# Mutations in a nanobody designed against an Mga helix-turn-helix domain-containing protein

The target is an Mga helix-turn-helix domain-containing protein from Eubacteriales.

Target sequence: MTDKNLLMYYMAKKNLNNNGLARVLGISVSSLYRKKSGISDFTRNEIQSIKKELDLNGEEVMRIFFN

Starting nanobody, numbered sequentially along the chain: EVQLVESGGGLVQAGDSLRLSCTASGRSISKLIVAWFRQAPGKEREFVSVILLSGGLRDYADSVRGRFSISADSAKNTVYLQMNSLKPEDTAVYYCAVFGDLPSSGYPAYDGNKHWGQGTQVTVSS

Predicted structure:
């Protein structure tokens, strides 16, 4: 389960908006919205890309994506 | 739509304090991520501080940790940045910005990383 607010909090720390994250993941902004809302899931590759882009440690990844 | 108005900048001496304000209209800050950024001449805009009021979360860039504090007054729909022990390297234009999915009309087209106005200049002389 993705914690949308926690994800956006870490995005703000890197000045990364929804358009920027969608570009990083190679998906549309609409697709990103559905993934952040829990309508669809982030893939393993997408989670790894987010981890790298936001400079997250393992605990932070668990709190955002595996809540 | 959210609108943010920054205020509180000025010219001060090293060691002084200032408090910046960011007043929101259009939406409650209780459901938003509000951040402060700054940009010095010839440099890229850098993160300063962030607050997520609904989660009780806040954080700071390492360069300001222990000197700056971020807070909010929900009744006034206002976020504050208290800046203590100011240094010349803190000289910059300070911007507040909103992060979040603020969609209209069924598409999440809103880019929540907007600056509300021209920012507020903070100048710290040595």
């Amino acid at each position: 389960m993705t914690d949308k607010n926690l994800l956006m909090y870490y995005m703000a720390k890197k000045n990364l908006n929804n358009n920027g994250l969608a570009r990083v993941l190679g998906i549309s902004v609409s697709s990103l919205y559905r993934k952040k809302s829990g309508i669809s899931d982030f893939t393993r590759n997408e989670i790894q890309s987010i981890k790298k882009e936001l400079d997250l440690n393992g605990e932070e990844v668990m709190r955002i994506f595996f809540n | 739509e959210v609108q943010l108005v920054e205020s509180g900048g000025g010219l001060v001496q090293a060691g002084d304090s200032l408090r910046l304000s960011c007043t929101a209209s259009g939406r409650s800050i209780s459901k938003l991520i509000v951040a402060w950024f700054r940009q010095a001449p010839g440099k890229e805009r850098e993160f300063v501080s962030v607050i997520l009021l609904s989660g009780g979360l806040r954080d700071y860039a390492d360069s300001v940790r222990g000197r700056f504090s971020i807070s909010a007054d929900s009744a006034k729909n206002t976020v504050y940045l208290q800046m203590n022990s100011l240094k010349p390297e803190d000289t910059a234009v300070y911007y507040c910005a909103v992060f979040g999915d603020l969609p209209s009309s069924g598409y999440p087209a809103y880019d929540g990383n907007k600056h509300w106005g021209q920012g507020t200049q903070v100048t710290v002389s040595s």

Every structure and every effect on binding described here is predicted by computer, and none has been measured.

1. The first candidate changes the starting design, our initial template, from P to S at position 103. This CDR3 proline has no lasting contact with the target. The mutation is predicted to be tolerated, with no real gain, so the template is unchanged. Serine makes no lasting contact either, and a backbone hydrogen bond from binder D59 to target Y9 drops out. The loop apparently does not need proline's rigidity here.

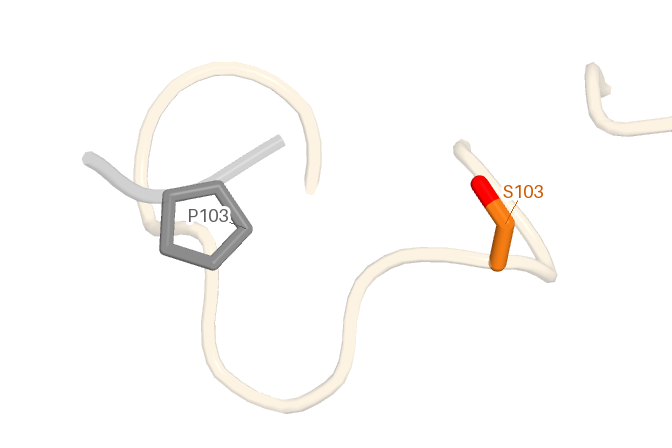
P to S at position 103, with the old binder laid onto the new pose and no target residue near enough to draw; close-ups show old side chains in gray, new ones in orange and target residues in blue. Here and below, any dashes link polar atoms that lie close in one sampled model; the text follows the consensus of the predictions, so the two can differ.

2. Next comes L to V at position 57 in CDR2, where leucine rests against target Y9. The calculation disfavors this candidate, and the template keeps leucine. No reliable binding pose emerges, so there are no new contacts to inspect. Valine is one carbon shorter and branches close to the backbone, so it may fail to reach the tyrosine ring.

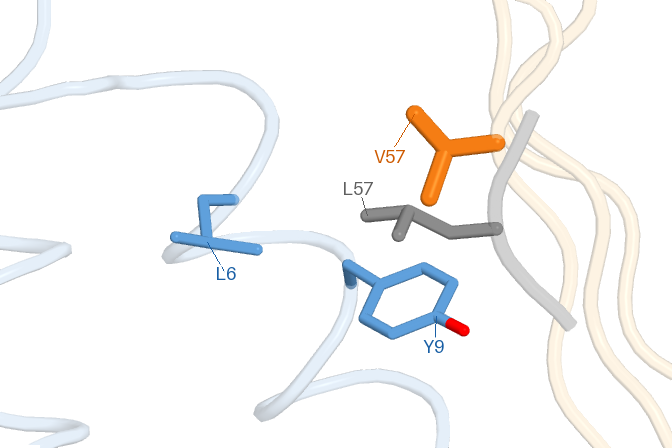
L to V at position 57, shown with target L6 and Y9.

3. This candidate has V to F at position 50, also in CDR2. The valine sits against target Y9 and K13. Phenylalanine is predicted to be severely damaging and is not kept. The model cannot place this binder with confidence. A plausible reading is that valine already fills the available space, and a rigid ring would push the two surfaces apart.

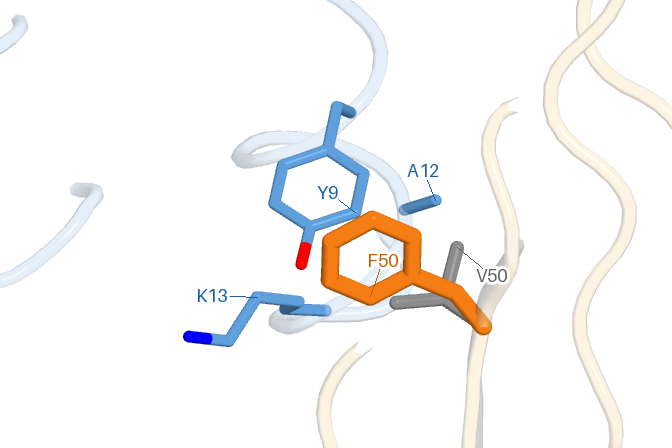
V to F at position 50, laid onto the template's pose beside target Y9, A12 and K13.

4. In CDR1, the mutation is I to V at position 33, whose isoleucine touches M8 and Y9 on a target helix. The modelled interaction gets stronger, and this candidate becomes the template. Valine keeps both contacts, and binder L52 now also reaches target L6. Binder D59 loses its backbone hydrogen bond to target Y9, and binder P108 leaves target Y33. Removing one methyl group may let the helix settle more comfortably against the nanobody.

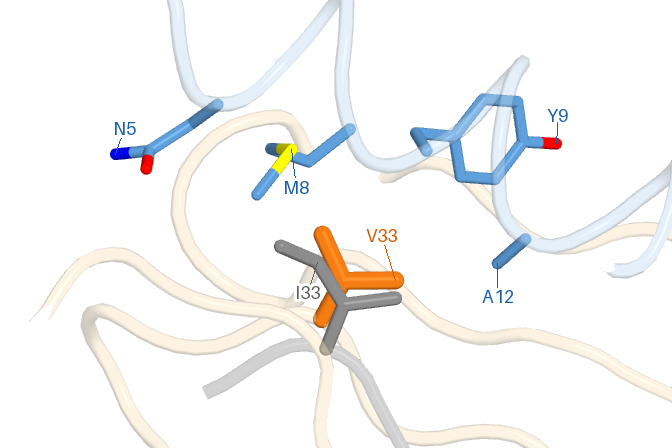
I to V at position 33, shown with target N5, M8, Y9 and A12.

5. The mutation here is N to V at position 113 in CDR3. In the template, this asparagine lies against target N18 and hydrogen-bonds to it. The candidate is expected to be a weaker binder and is set aside. Valine holds no consistent contact with the target. Its side chain can neither donate nor accept a hydrogen bond, which probably makes it a poor partner for this polar patch.

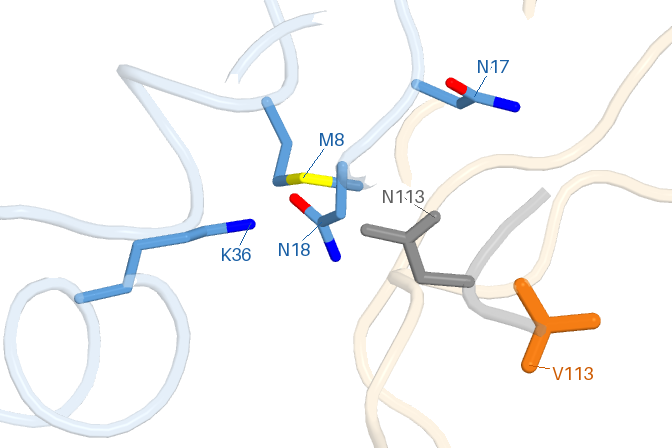
N to V at position 113, shown with target M8, N17, N18 and K36.

6. This candidate carries R to A at position 58, a CDR2 residue whose backbone hydrogen-bonds to target Y9. Predicted binding is essentially unchanged, and arginine stays in the template. Alanine makes the same bond, while binder Y107 and P108 come to rest on target Y33. A contact made through the main chain can survive the loss of a side chain, which likely explains the tolerance.

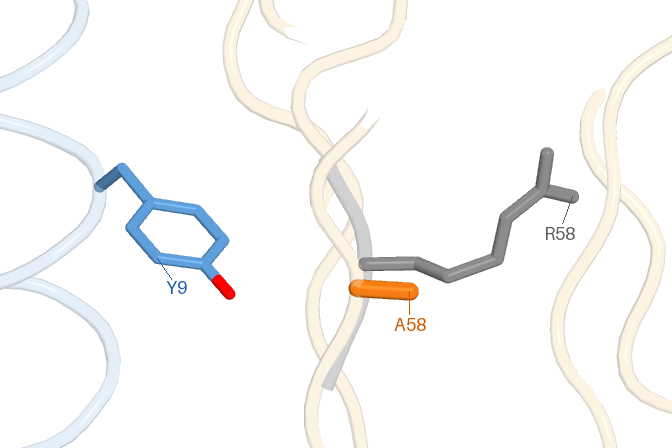
R to A at position 58, shown with target Y9.

7. Now consider F to W at position 99 in CDR3, where phenylalanine lies on target M8 and A12. The change is predicted to improve binding, and the template takes it on. Tryptophan retains both contacts, extends to target N15 and hydrogen-bonds to the backbone of target L16. Elsewhere, binder Y107 meets target Y33, binder N113 bonds to target N17, and binder L52 loses target L6. The indole seems well suited to the junction of helix and loop, offering a broad nonpolar face together with an NH donor that phenylalanine lacks.

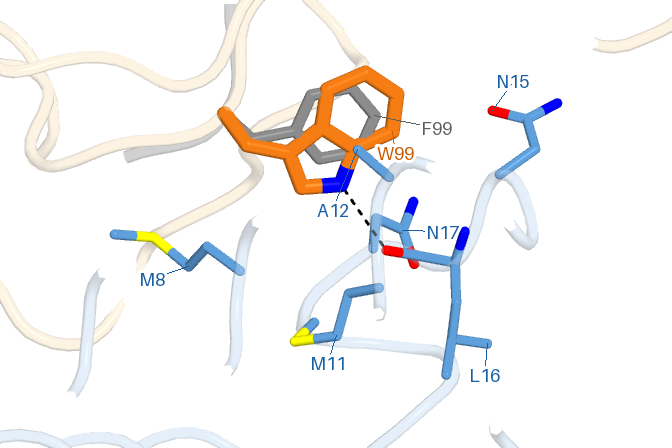
F to W at position 99, shown with target M8, M11, A12, N15, L16 and N17.

8. Two CDR2 mutations arrive together, L to N at position 52 and D to Y at position 59. The leucine touches target N5 and Y9, while the aspartate lies against target K13 and forms a salt bridge with it. The calculation strongly disfavors the pair, and neither is adopted. No trustworthy pose is found. Giving up a nonpolar contact and a charge pair could each be costly, but this candidate cannot separate the two.

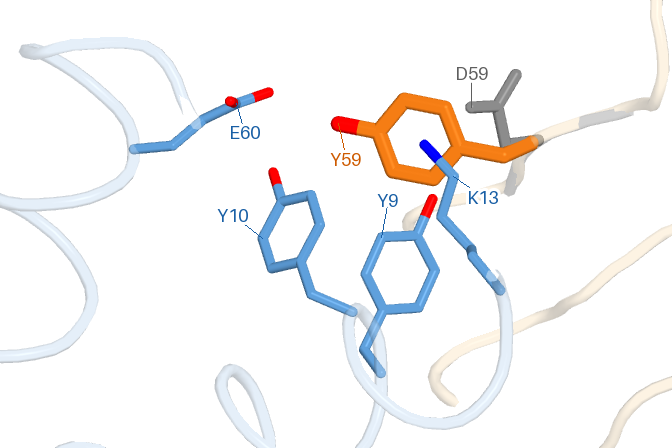
D to Y at position 59, laid onto the template's pose beside target Y9, Y10, K13 and E60.

9. Position 52 now changes alone, from L to Y, replacing the leucine that contacts target N5 and Y9. This is predicted to impair binding, so leucine remains. Tyrosine touches the same two residues, although binder Y107 loses target Y33. The local contacts do not explain the result; perhaps a large, flat ring fits the helix surface less well than leucine does.

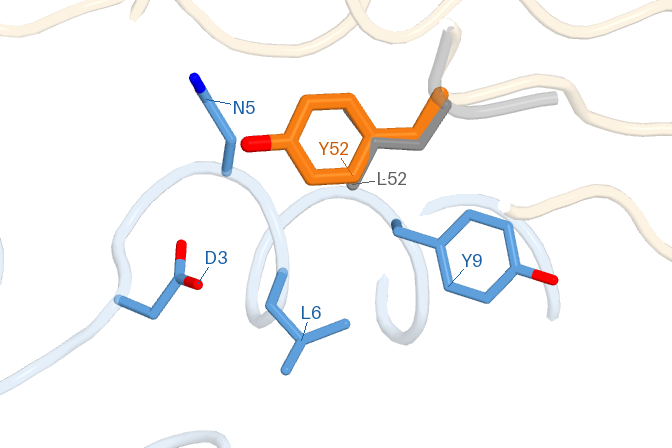
L to Y at position 52, shown with target D3, N5, L6 and Y9.

10. The next mutation is L to M at position 57, again replacing the leucine beside target Y9. The modelled interaction is about as strong as before, and the template stands. Methionine keeps the Y9 contact and adds target L6. Taken with the valine in candidate 2, this suggests that the position needs a nonpolar side chain with at least leucine's reach, while extra length brings little.

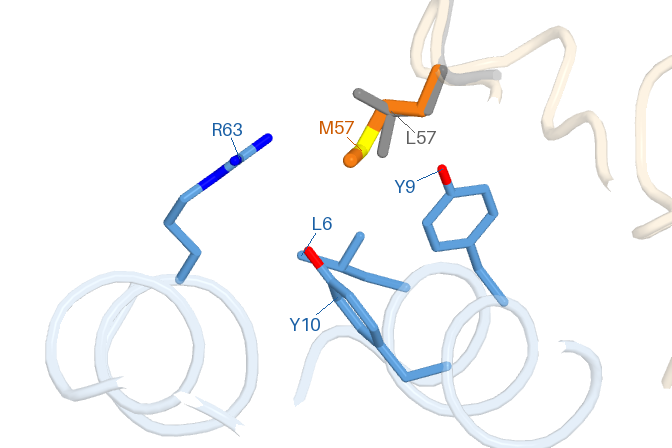
L to M at position 57, shown with target L6, Y9, Y10 and R63.

11. In CDR3, this candidate has D to W at position 101. The template's aspartate forms a salt bridge with target K4. A weaker binder is expected, and the mutation is dropped. Tryptophan spreads over target K4, M8, K36 and S37, and binder W99 picks up target M11. Touching more residues is no guarantee of a better fit: near two lysines, a negative charge is probably worth more than added bulk.

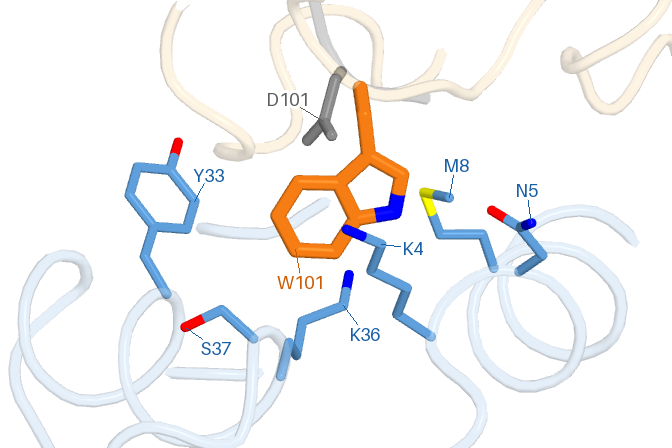
D to W at position 101, shown with target K4, N5, M8, Y33, K36 and S37.

12. This candidate combines I to P at position 51 in CDR2 with Y to N at position 110 in CDR3. The isoleucine only grazes target Y9, and the tyrosine has no persistent target contact. Together the mutations are predicted to be highly damaging, and both are discarded. The binder has no dependable pose. Proline could distort the strand between binder V50 and L52, or the tyrosine could be supporting the shape of CDR3, but neither effect is isolated.

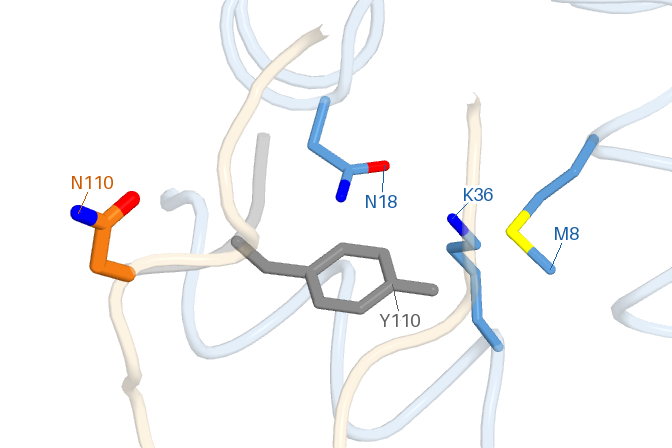
Y to N at position 110, laid onto the template's pose beside target M8, N18 and K36.

13. Here the mutation is N to D at position 113, where the current template's asparagine hydrogen-bonds to target N17. The calculation has no clear preference, so asparagine is retained. Aspartate preserves that bond and also rests against N17, while binder Y107 loses target Y33. Aspartate resembles asparagine in shape and accepts hydrogen bonds, which may be why it substitutes where valine did not.

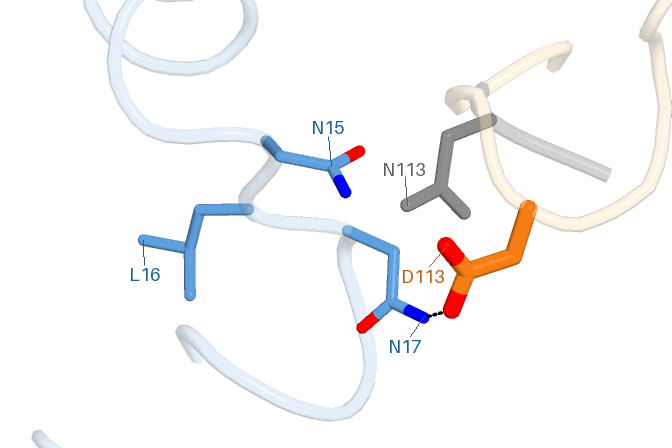
N to D at position 113, shown with target N15, L16 and N17.

14. L to R at position 52 is paired with Y to D at position 110. The leucine sits on target N5 and Y9, and the tyrosine has no regular partner on the target. The modelled interaction gets much weaker, leaving the template as it is. Arginine forms a salt bridge with target D3 and touches and hydrogen-bonds to N5, but gives up Y9. The aspartate finds no partner, and binder N113 loses its bond to target N17. The new polar contacts apparently cannot offset the lost packing, a disturbed CDR3, or both.

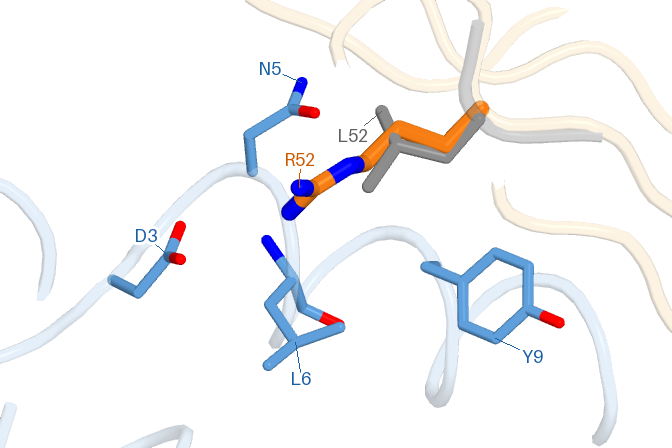
L to R at position 52, shown with target D3, N5, L6 and Y9.

15. This candidate joins D to W at position 59 with Y to Q at position 107. The aspartate lies against target K13 in a salt bridge, and the CDR3 tyrosine touches target Y33. The combination is predicted to impair binding severely and is not carried forward. Tryptophan still touches K13 but cannot pair with its charge, glutamine makes no lasting contact, and binder V50 loses K13. Since the Y107 contact comes and goes among other candidates, the salt bridge is the likelier loss to matter, though it is not tested alone.

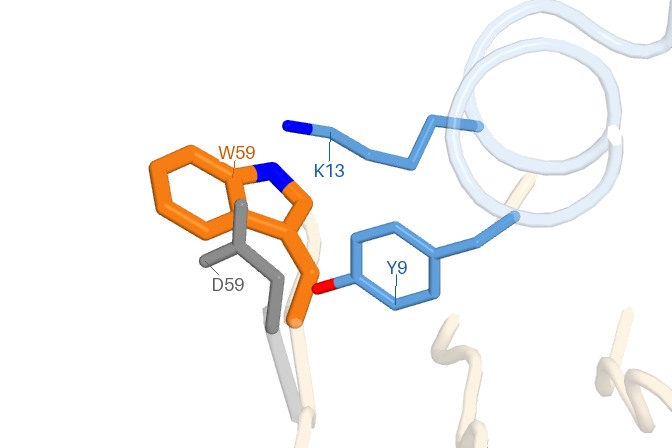
D to W at position 59, shown with target Y9 and K13.

16. The mutations here are G to H at position 55 in CDR2 and G to A at position 100 in CDR3. The first glycine has no stable target contact, and the second just brushes target M8. The pair is predicted to be advantageous and enters the template. Histidine hydrogen-bonds to target D3 and rests on L6, while alanine still only brushes M8. Binder L52 regains target L6, and binder D101 bonds to target N18 and touches Y33. Binder Y107 loses target Y33, and binder N113 loses its bond to target N17. Histidine may extend the interface and alanine may stiffen CDR3, but the credit cannot be divided.

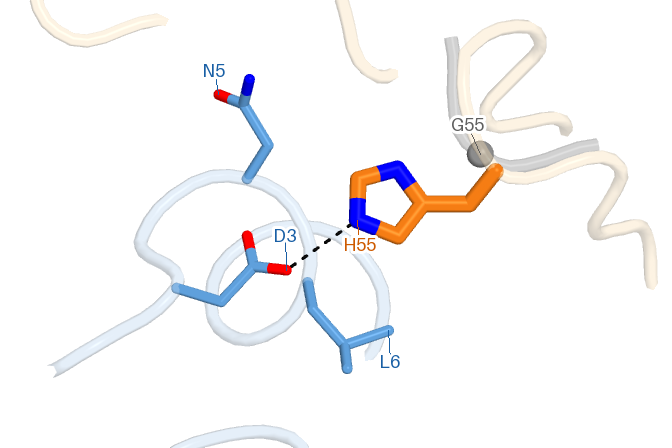
G to H at position 55, shown with target D3, N5 and L6.

Candidate 16 is the best design overall, with a confidently modelled interface and far better predicted binding than the start. It carries I to V at position 33, G to H at position 55, F to W at position 99 and G to A at position 100.

Final sequence: EVQLVESGGGLVQAGDSLRLSCTASGRSISKLVVAWFRQAPGKEREFVSVILLSHGLRDYADSVRGRFSISADSAKNTVYLQMNSLKPEDTAVYYCAVWADLPSSGYPAYDGNKHWGQGTQVTVSS

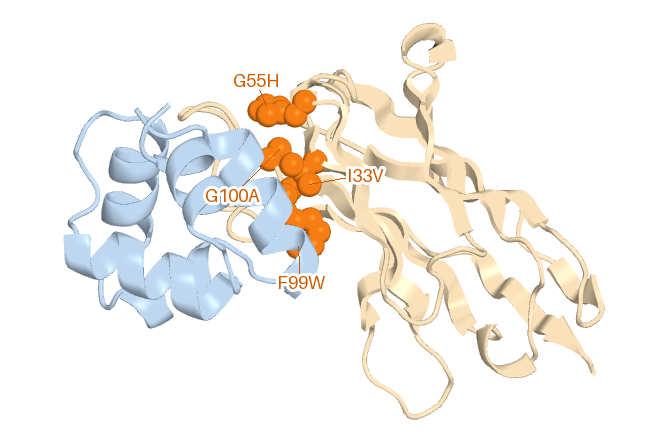
The whole final complex, with the target in pale blue, the binder in pale orange and the side chains that differ from the start as orange spheres.

The predictions favor a binder that covers the target helix from N5 to K13 with closely fitted nonpolar side chains. Around target M8 and Y9, that means valine at binder positions 33 and 50, leucine at 52, and leucine or methionine at 57. Tryptophan is preferred at 99, where it spans the helix and bonds to the following loop. Binder framework residues F37 and F47, never varied, rest on target N15 and K13.

Around this core, the calculation favors complementary polar groups. These are aspartate at binder position 101 near target K4 and K36, probably aspartate at 59 opposite target K13, and asparagine or aspartate at 113 beside target N17 and N18. Histidine at 55, reaching target D3 and L6, is favored together with alanine at 100. Binder positions 58 and 103 accept the small substitutes tried.

The predictions argue against aromatic rings at binder positions 50, 52 and 101, and against valine at 57 or 113. Proline at 51, polar residues at 52, and replacements for binder D59, Y107 or Y110 also call for caution, although these appear only in disfavored pairs.